Target, an SCP2 sterol-binding domain-containing protein from a Deltaproteobacteria bacterium: MAEPLSVKPIFEAMPFSLNKEAVKEAAAVYQFNLSGEGGGQFVVAIKNGACTVQEGVTPAPDATISAAAADYLSVVTGAVPFGLAYINGRLKVEGDLRLVLRLGTYFAPQS

Starting antibody Fv: VH: EVQLQESGPSLVKPSQTLSLTCSVTGDSVTIVAWNWIRKFPGNKLEYMGYILSEDIIFYNPSLESRISITRDTSKNQYYLQLNSVTTEDTATYFCARNGGFLAFVYWGQGTTLTVSS VL: QAVVTQESALTTSPGETVTLTCRSSTGAVTIFNDANWVQEKPDHLFTGLIGGTSNRLPGVPARFSGSLIGDKAALTITGAQTEDEAIYFCALAYDPLRVFGGGTKLTVL

This is the structural model for those sequences.
Amino acid sequence: MAEPLSVKPIFEAMPFSLNKEAVKEAAAVYQFNLSGEGGGQFVVAIKNGACTVQEGVTPAPDATISAAAADYLSVVTGAVPFGLAYINGRLKVEGDLRLVLRLGTYFAPQS
Amino acid sequence: EVQLQESGPSLVKPSQTLSLTCSVTGDSVTIVAWNWIRKFPGNKLEYMGYILSEDIIFYNPSLESRISITRDTSKNQYYLQLNSVTTEDTATYFCARNGGFLAFVYWGQGTTLTVSS
Amino acid sequence: QAVVTQESALTTSPGETVTLTCRSSTGAVTIFNDANWVQEKPDHLFTGLIGGTSNRLPGVPARFSGSLIGDKAALTITGAQTEDEAIYFCALAYDPLRVFGGGTKLTVL
Repeated sequence: MAEPLSVKPIFEAMPFSLNKEAVKEAAAVYQFNLSGEGGGQFVVAIKNGACTVQEGVTPAPDATISAAAADYLSVVTGAVPFGLAYINGRLKVEGDLRLVLRLGTYFAPQS
Repeated sequence: EVQLQESGPSLVKPSQTLSLTCSVTGDSVTIVAWNWIRKFPGNKLEYMGYILSEDIIFYNPSLESRISITRDTSKNQYYLQLNSVTTEDTATYFCARNGGFLAFVYWGQGTTLTVSS
Repeated sequence: QAVVTQESALTTSPGETVTLTCRSSTGAVTIFNDANWVQEKPDHLFTGLIGGTSNRLPGVPARFSGSLIGDKAALTITGAQTEDEAIYFCALAYDPLRVFGGGTKLTVL
């Protein structure tokens, strides 16, 4: 029987999916608050050309992304563009929006 | 290497249900969106919808009363059903898989369906 | 529903630079429209080229680039080759629907 759809495997894979050229000079800490079934709270840190992911909360993130887990899954799988989800209120961002916009480039597919 | 292949009947009569299968090889990623797209005679493309999971599905509103998109992850297959077809549903049907946050990264070869009495 | 408009046909020569455009009926195309470019060759052979306005998809030659120019999305082929003769479609995202343009037939002579 298949497991229910969850965001956790996506976060667990992030350290191994990093576009090293895109993150060479990046430094940012992101708080994710993903509500509903299959959601959770995750801290993603980009620093020194690397990505780390922890489940939980950090007191001083550079940006906070909040969404229903299903909306987040739709965005990270390319079904719904981030920008549209943001302007339509499906994703909420506190802090530096430019850091959130650049986050996708750190994990873009490479040739 | 990810490969997608559509299959199904090439001819369907008006008012019947169209059923197509997309078979996937070279990838077993279960958290990815799968799209159905069709190309009409005259080179018009229409986005039909996607499935991410049984709980996360989108249908083009113009088709919502007639369309169903499903999957069987154990077979690596995705399905399109379109009810109550007319000659205006004659098209080449494609499945397309997203890659990461980017849409339409991998395409099937398409299958042509004619609706004719 | 939004209408996405492309040039119906363009002609170029090997080695030349050609730019295809993609216009939205609802206004200027922005990064929020998440422009996608796909290539169709004979017998319905579709290949993804560009996603997210400017991200080259896996395996796509470096001569293909995507951008915003003025109020439109653009696909630029720098140093066109004879195998680039094809139909090119753009797609723009509107929440939550993606809409394809009518396609541009590129001839390389």

The site centers on the target's helix ending at V76 and T77 and the following loop, G78 to P81. Around it lie L5, I10, the helix carrying I87 and N88, and the stretch from G104 to P109. Binder residues take the prefix H: (heavy) or L: (light), target residues take none, and numbering is sequential along each chain.

All structures and binding outcomes here are computed, not measured. Each mutant is built from and compared with the incumbent, the best design so far.

## Mutant 1

H:Y50 in CDR-H2 rests on A79. H:F101 in CDR-H3 packs against V76, G104 and A108, with a backbone hydrogen bond to V76. Quick check on H:Y50W + H:F101I: predicted gain, loss or wash?

A wash, so the incumbent stays. H:W50 still covers A79, while H:I101 keeps only the V76 packing. Both positions remain hydrophobic, which may be enough.

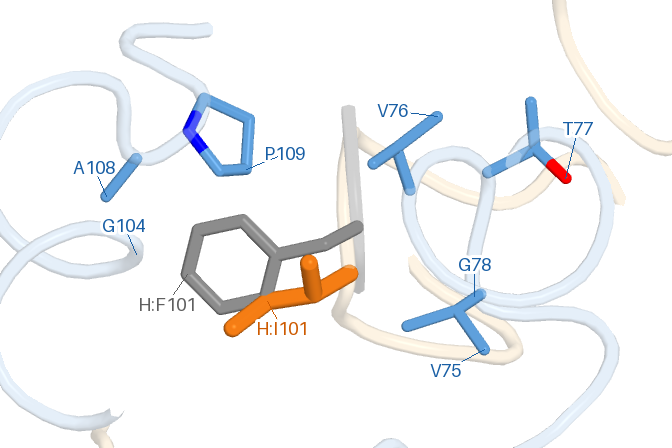
H:F101I near V76, G104 and A108, with the old side chain gray, the new one orange and target residues blue. Each close-up shows one of several predicted models, with close polar atoms joined by dashes; the description keeps to bonds found in a majority of the models.

## Mutant 2

H:I31 in CDR-H1 packs against L5, P9 and I10, and L:D34 in CDR-L1 against P81. Does H:I31S + L:D34R raise predicted binding?

It doesn't; it lowers it sharply, leaving no reliable pose. Serine may cover the hydrophobic patch poorly, or arginine may crowd P81.

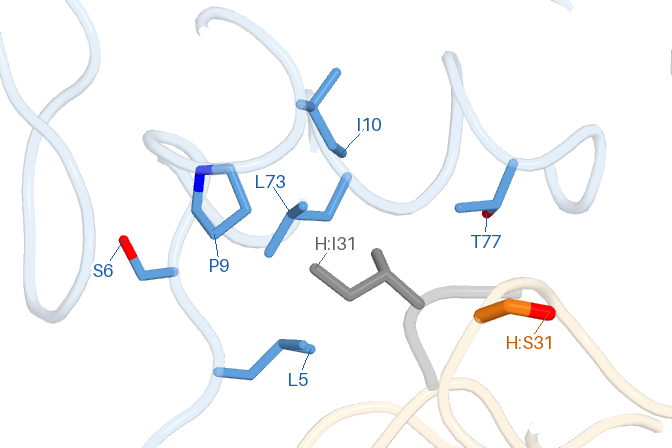
H:I31S overlaid on the earlier pose, near L5, P9 and I10.

## Mutant 3

H:I56 in CDR-H2 touches A70. L:D95 in CDR-L3 packs against and hydrogen-bonds to N88, and forms a salt bridge with R90. Does H:I56F + L:D95Q reduce the binder's modelled hold?

Yes, greatly, and the binder's placement becomes uncertain. Glutamine cannot form the salt bridge, but the contacts do not explain so large a drop.

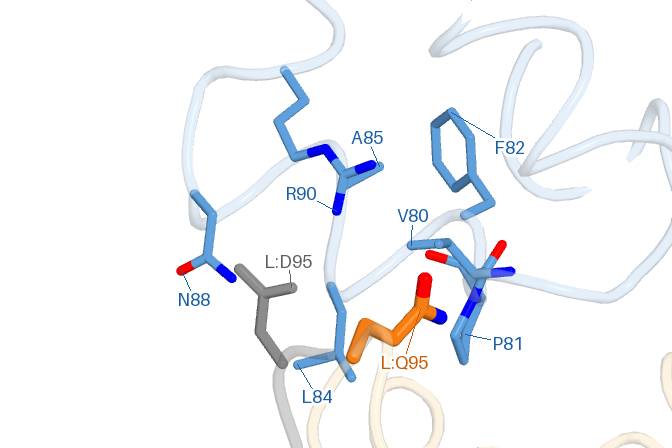
L:D95Q overlaid on the earlier pose, near N88 and R90.

## Mutant 4

H:N98 in CDR-H3 hydrogen-bonds to the backbone of T77 and G78, while H:F101 lies on V76, G104 and A108. Is H:N98E + H:F101H expected to increase affinity?

No; a large decrease is expected, with no dependable pose. Glutamate lacks asparagine's hydrogen-bond donor, and histidine brings polarity to a nonpolar surface. Either could be responsible.

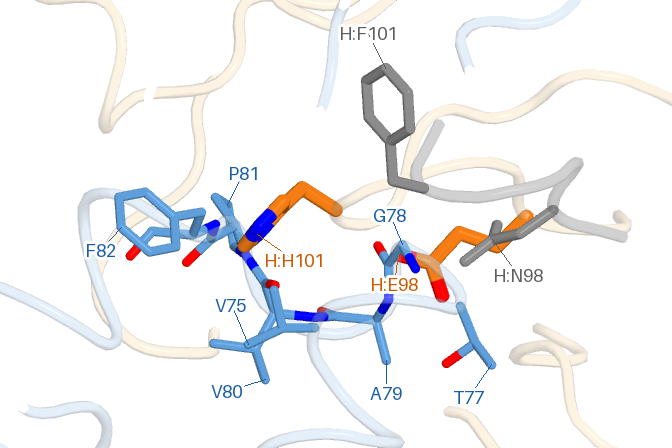
H:N98E + H:F101H overlaid on the earlier pose, near T77, G78 and F82.

## Mutant 5

H:D55 in CDR-H2 has no lasting target contact, and H:G99 in CDR-H3 only grazes P109. Would you estimate that H:D55R + H:G99S improves, impairs or maintains binding?

It improves predicted binding, and this mutant becomes the incumbent. H:R55 forms a salt bridge with E37, H:S99 makes no stable contact, and L:D95 loses its bridge to R90. The new charge pair is the likelier cause, though neither mutation is tested alone.

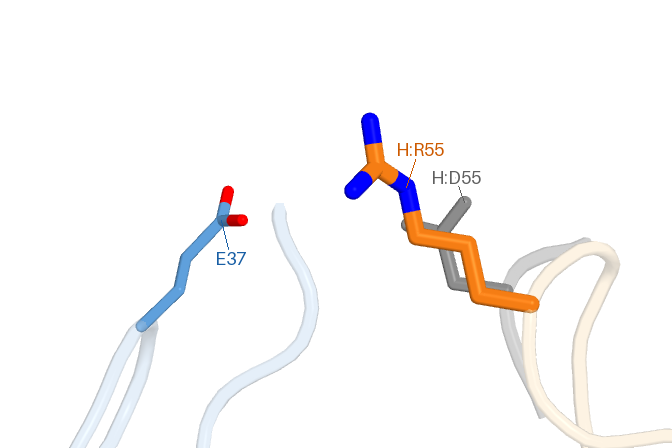
H:D55R beside E37.

## Mutant 6

L:F32 in CDR-L1 packs against G83 and I87, and L:D95 hydrogen-bonds to N88. Is L:F32I + L:D95E a predicted gain, loss or wash?

A wash, and the incumbent stands. L:I32 adds L84 to its contacts, L:E95 trades the N88 bond for a bridge to R90, and H:L52 picks up L5. These look like roughly even exchanges.

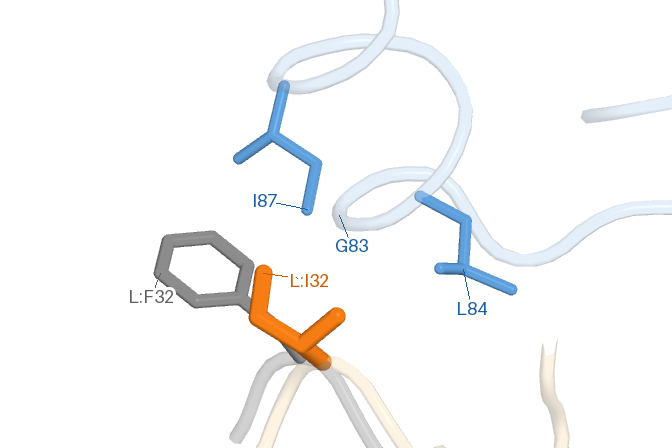
L:F32I beside G83, L84 and I87.

## Mutant 7

Again L:F32 starts on G83 and I87, and L:D95 on N88. Does L:F32L + L:D95N raise predicted binding?

It doesn't; binding is about flat, and neither mutation is kept. L:L32 keeps both contacts, L:N95 only brushes L84, N88 and R90, and L:R98 stops packing on P81. Apparently L:32 accepts several hydrophobic shapes, and the charge at L:95 is dispensable here.

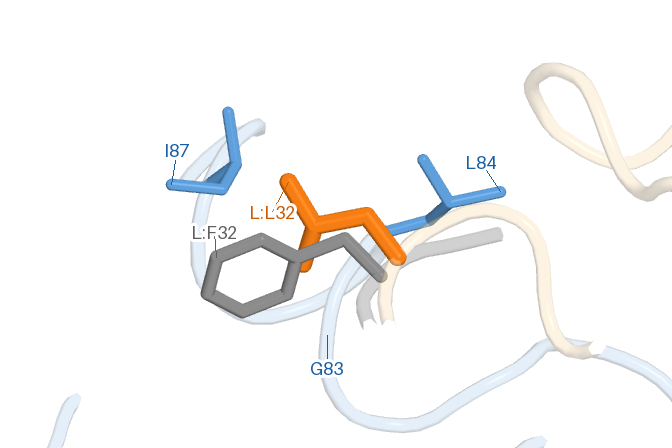
L:F32L beside G83, L84 and I87.

## Mutant 8

H:A103 in CDR-H3 skims G78, and L:P58 in CDR-L2 packs against P109. Does H:A103G + L:P58N weaken the modelled hold?

Yes, severely, and no pose can be trusted. So little contact hardly explains this, though both mutations free the backbone and might loosen their loops.

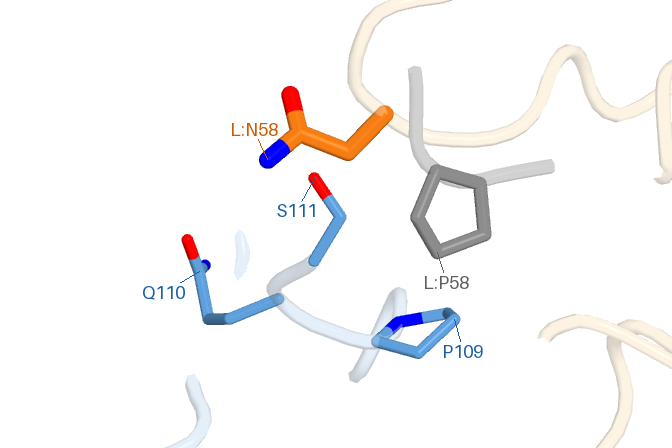
L:P58N near P109, Q110 and S111.

## Mutant 9

H:Y50 covers A79, and H:F101 covers V76, G104 and A108. Is H:Y50D + H:F101G expected to increase affinity?

No; a steep decrease is expected, without a settled pose. Unlike mutant 1, this pair strips hydrophobic bulk from both positions, probably leaving too little to pack.

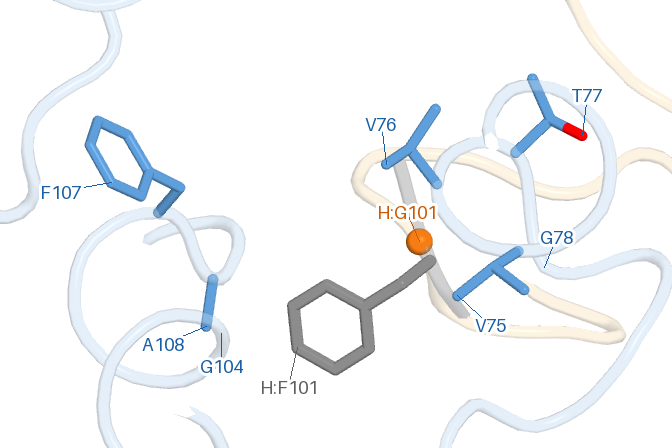
H:F101G near V76, G104 and A108.

## Mutant 10

H:G100 in CDR-H3 makes a backbone hydrogen bond with G78, and L:F32 lies on G83 and I87. Is H:G100L + L:F32I likely to improve, impair or maintain binding?

The prediction improves, giving a new incumbent. H:L100 gives up the G78 bond and packs against V76, while L:I32 adds L84. H:A33 gains a backbone bond with T77, H:N98 packs on G78, and H:S99 meets P109. Since L:F32I brought no gain in mutant 6, the leucine probably helps by seating CDR-H3 more snugly.

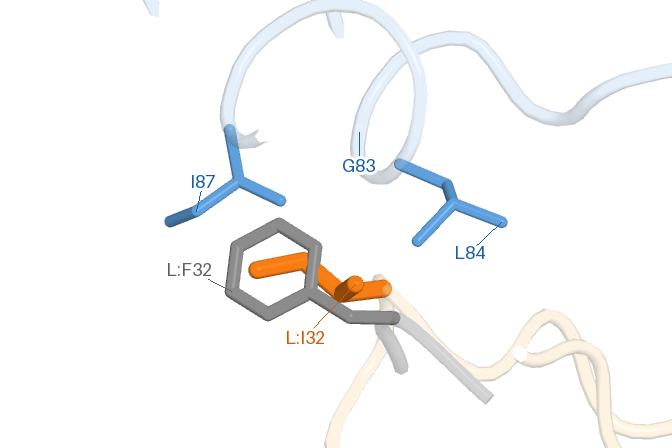
L:F32I against G83, L84 and I87.

## Mutant 11

H:N98 bonds to the T77 and G78 backbone. H:F101, still bonded to V76, now packs among V75, V76, F82, L103, G104 and F107. Gain, loss or wash in the prediction for H:N98D + H:F101E?

A heavy loss, with no convincing pose. Aspartate removes a donor, and glutamate would bury a charge in a hydrophobic pocket; both are plausible causes.

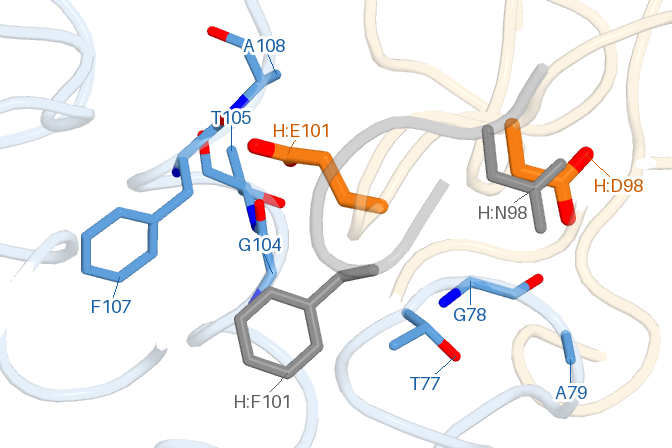
H:N98D + H:F101E overlaid on the earlier pose, near T77, G78, G104 and F107.

## Mutant 12

H:I56 touches A70 and L73, and L:I32 touches G83, L84 and I87. Does H:I56Y + L:I32F raise predicted binding?

It does, and this mutant takes over as incumbent. H:Y56 spans P4, L5, A70 and L73, while the restored L:F32 lets go of L84. H:A33 gains packing on T77 and H:R55 on P4, as H:S53 leaves L5. Tyrosine's wider coverage is the probable reason, although the similar phenylalanine fared badly alongside L:D95Q in mutant 3.

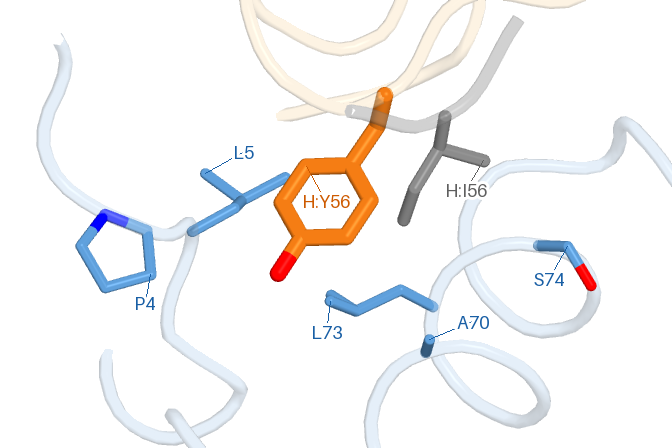
H:I56Y beside P4, L5, A70 and L73.

## Mutant 13

H:Y50 rests on A79, and H:Y56 on P4, L5, A70 and L73. Does H:Y50S + H:Y56E reduce the modelled hold?

Yes, by a wide margin. H:S50 has no lasting contact and H:E56 just grazes A70. H:I31 loses L5, H:L52 shifts from L73 to S74, L:D95 loses L84, and H:E54 reaches A2. Losing both rings probably leaves this nonpolar face poorly covered.

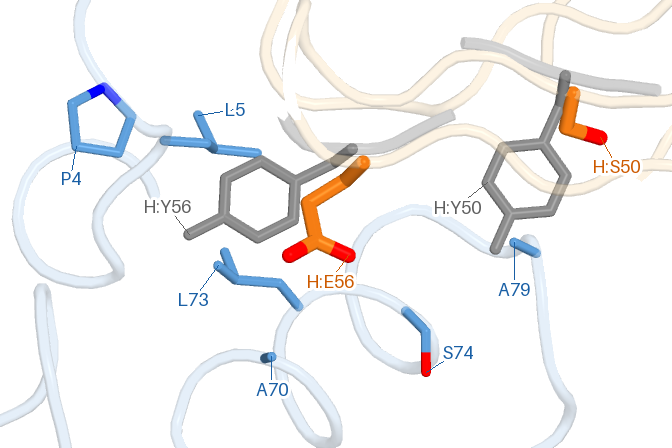
H:Y50S + H:Y56E near L5, A70, L73 and A79.

## Mutant 14

H:N98 bonds to the T77 and G78 backbone, while L:D95 touches L84, bonds to N88 and again bridges to R90. Is H:N98Y + L:D95L expected to increase affinity?

No; a large decrease is expected, and the pose is unresolved. Tyrosine may be too bulky against the backbone, and leucine cannot make either polar contact.

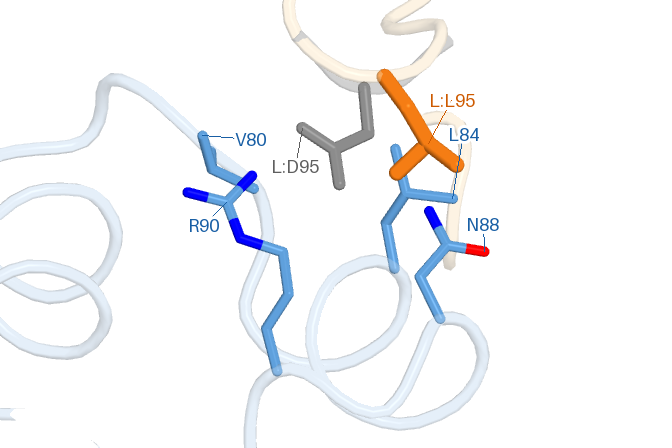
L:D95L overlaid on the earlier pose, near L84, N88 and R90.

## Mutant 15

In CDR-H3, H:L100 packs against V76 and F107, and H:L102 against A108. By your estimate, does H:L100G + H:L102D improve, impair or maintain binding?

It strongly impairs predicted binding. H:G100 regains its G78 bond and H:S53 returns to L5, but H:D102 scarcely reaches G78 and P109. H:A33 loses its bond and packing with T77, and H:F101 its bond with V76. The leucines probably help hold those backbone bonds in register.

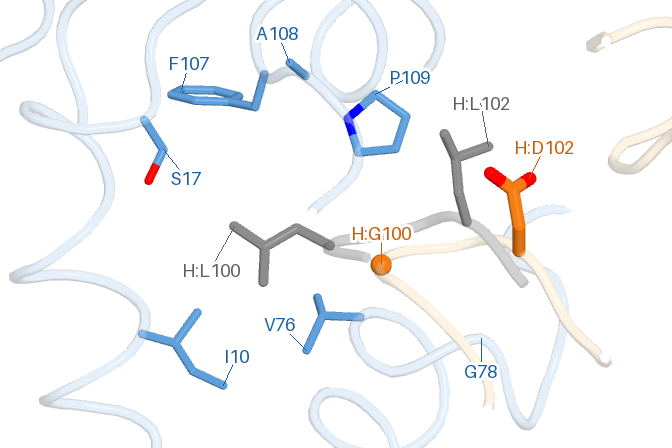
H:L100G + H:L102D near V76, G78, F107 and A108.

## What the target wants

The best design is mutant 12: VH: EVQLQESGPSLVKPSQTLSLTCSVTGDSVTIVAWNWIRKFPGNKLEYMGYILSERYIFYNPSLESRISITRDTSKNQYYLQLNSVTTEDTATYFCARNSLFLAFVYWGQGTTLTVSS VL: QAVVTQESALTTSPGETVTLTCRSSTGAVTIFNDANWVQEKPDHLFTGLIGGTSNRLPGVPARFSGSLIGDKAALTITGAQTEDEAIYFCALAYDPLRVFGGGTKLTVL

It carries H:D55R + H:I56Y + H:G99S + H:G100L. Its modelled interface is confident, and its predicted binding is far better than the start's.

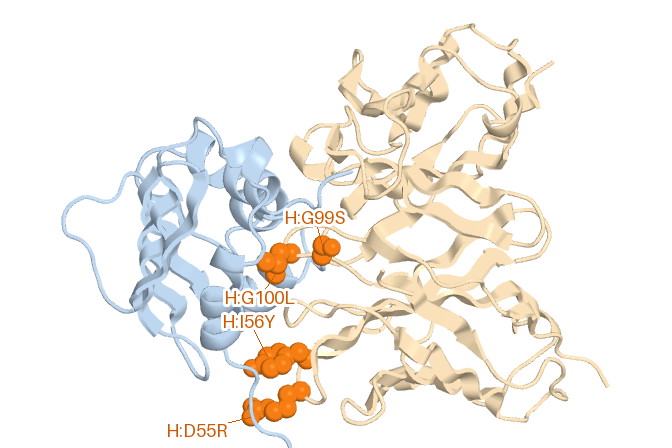
The final complex, with the target pale blue, the binder pale orange and side chains that differ from the start as orange spheres.

With mutations tested only in pairs, individual preferences are inferences. The predictions favor a hydrophobic CDR-H3 tip, H:L100, H:F101 and H:L102, against V76, F107 and A108. Beside it, H:N98 and H:A33 hydrogen-bond to the backbone around T77. In CDR-H2 they favor an aromatic at H:50 over A79, tyrosine at H:56 across P4, L5, A70 and L73, and arginine at H:55 facing E37. L:32 accepts phenylalanine, isoleucine or leucine, and L:95 tolerates aspartate, glutamate or asparagine.

They argue against replacing H:N98, or putting small, polar or acidic side chains on the hydrophobic contacts of CDR-H2 and CDR-H3. H:I31, H:A103, L:D34 and L:P58 are safest left alone, since each changes only in a mutant predicted to bind far worse.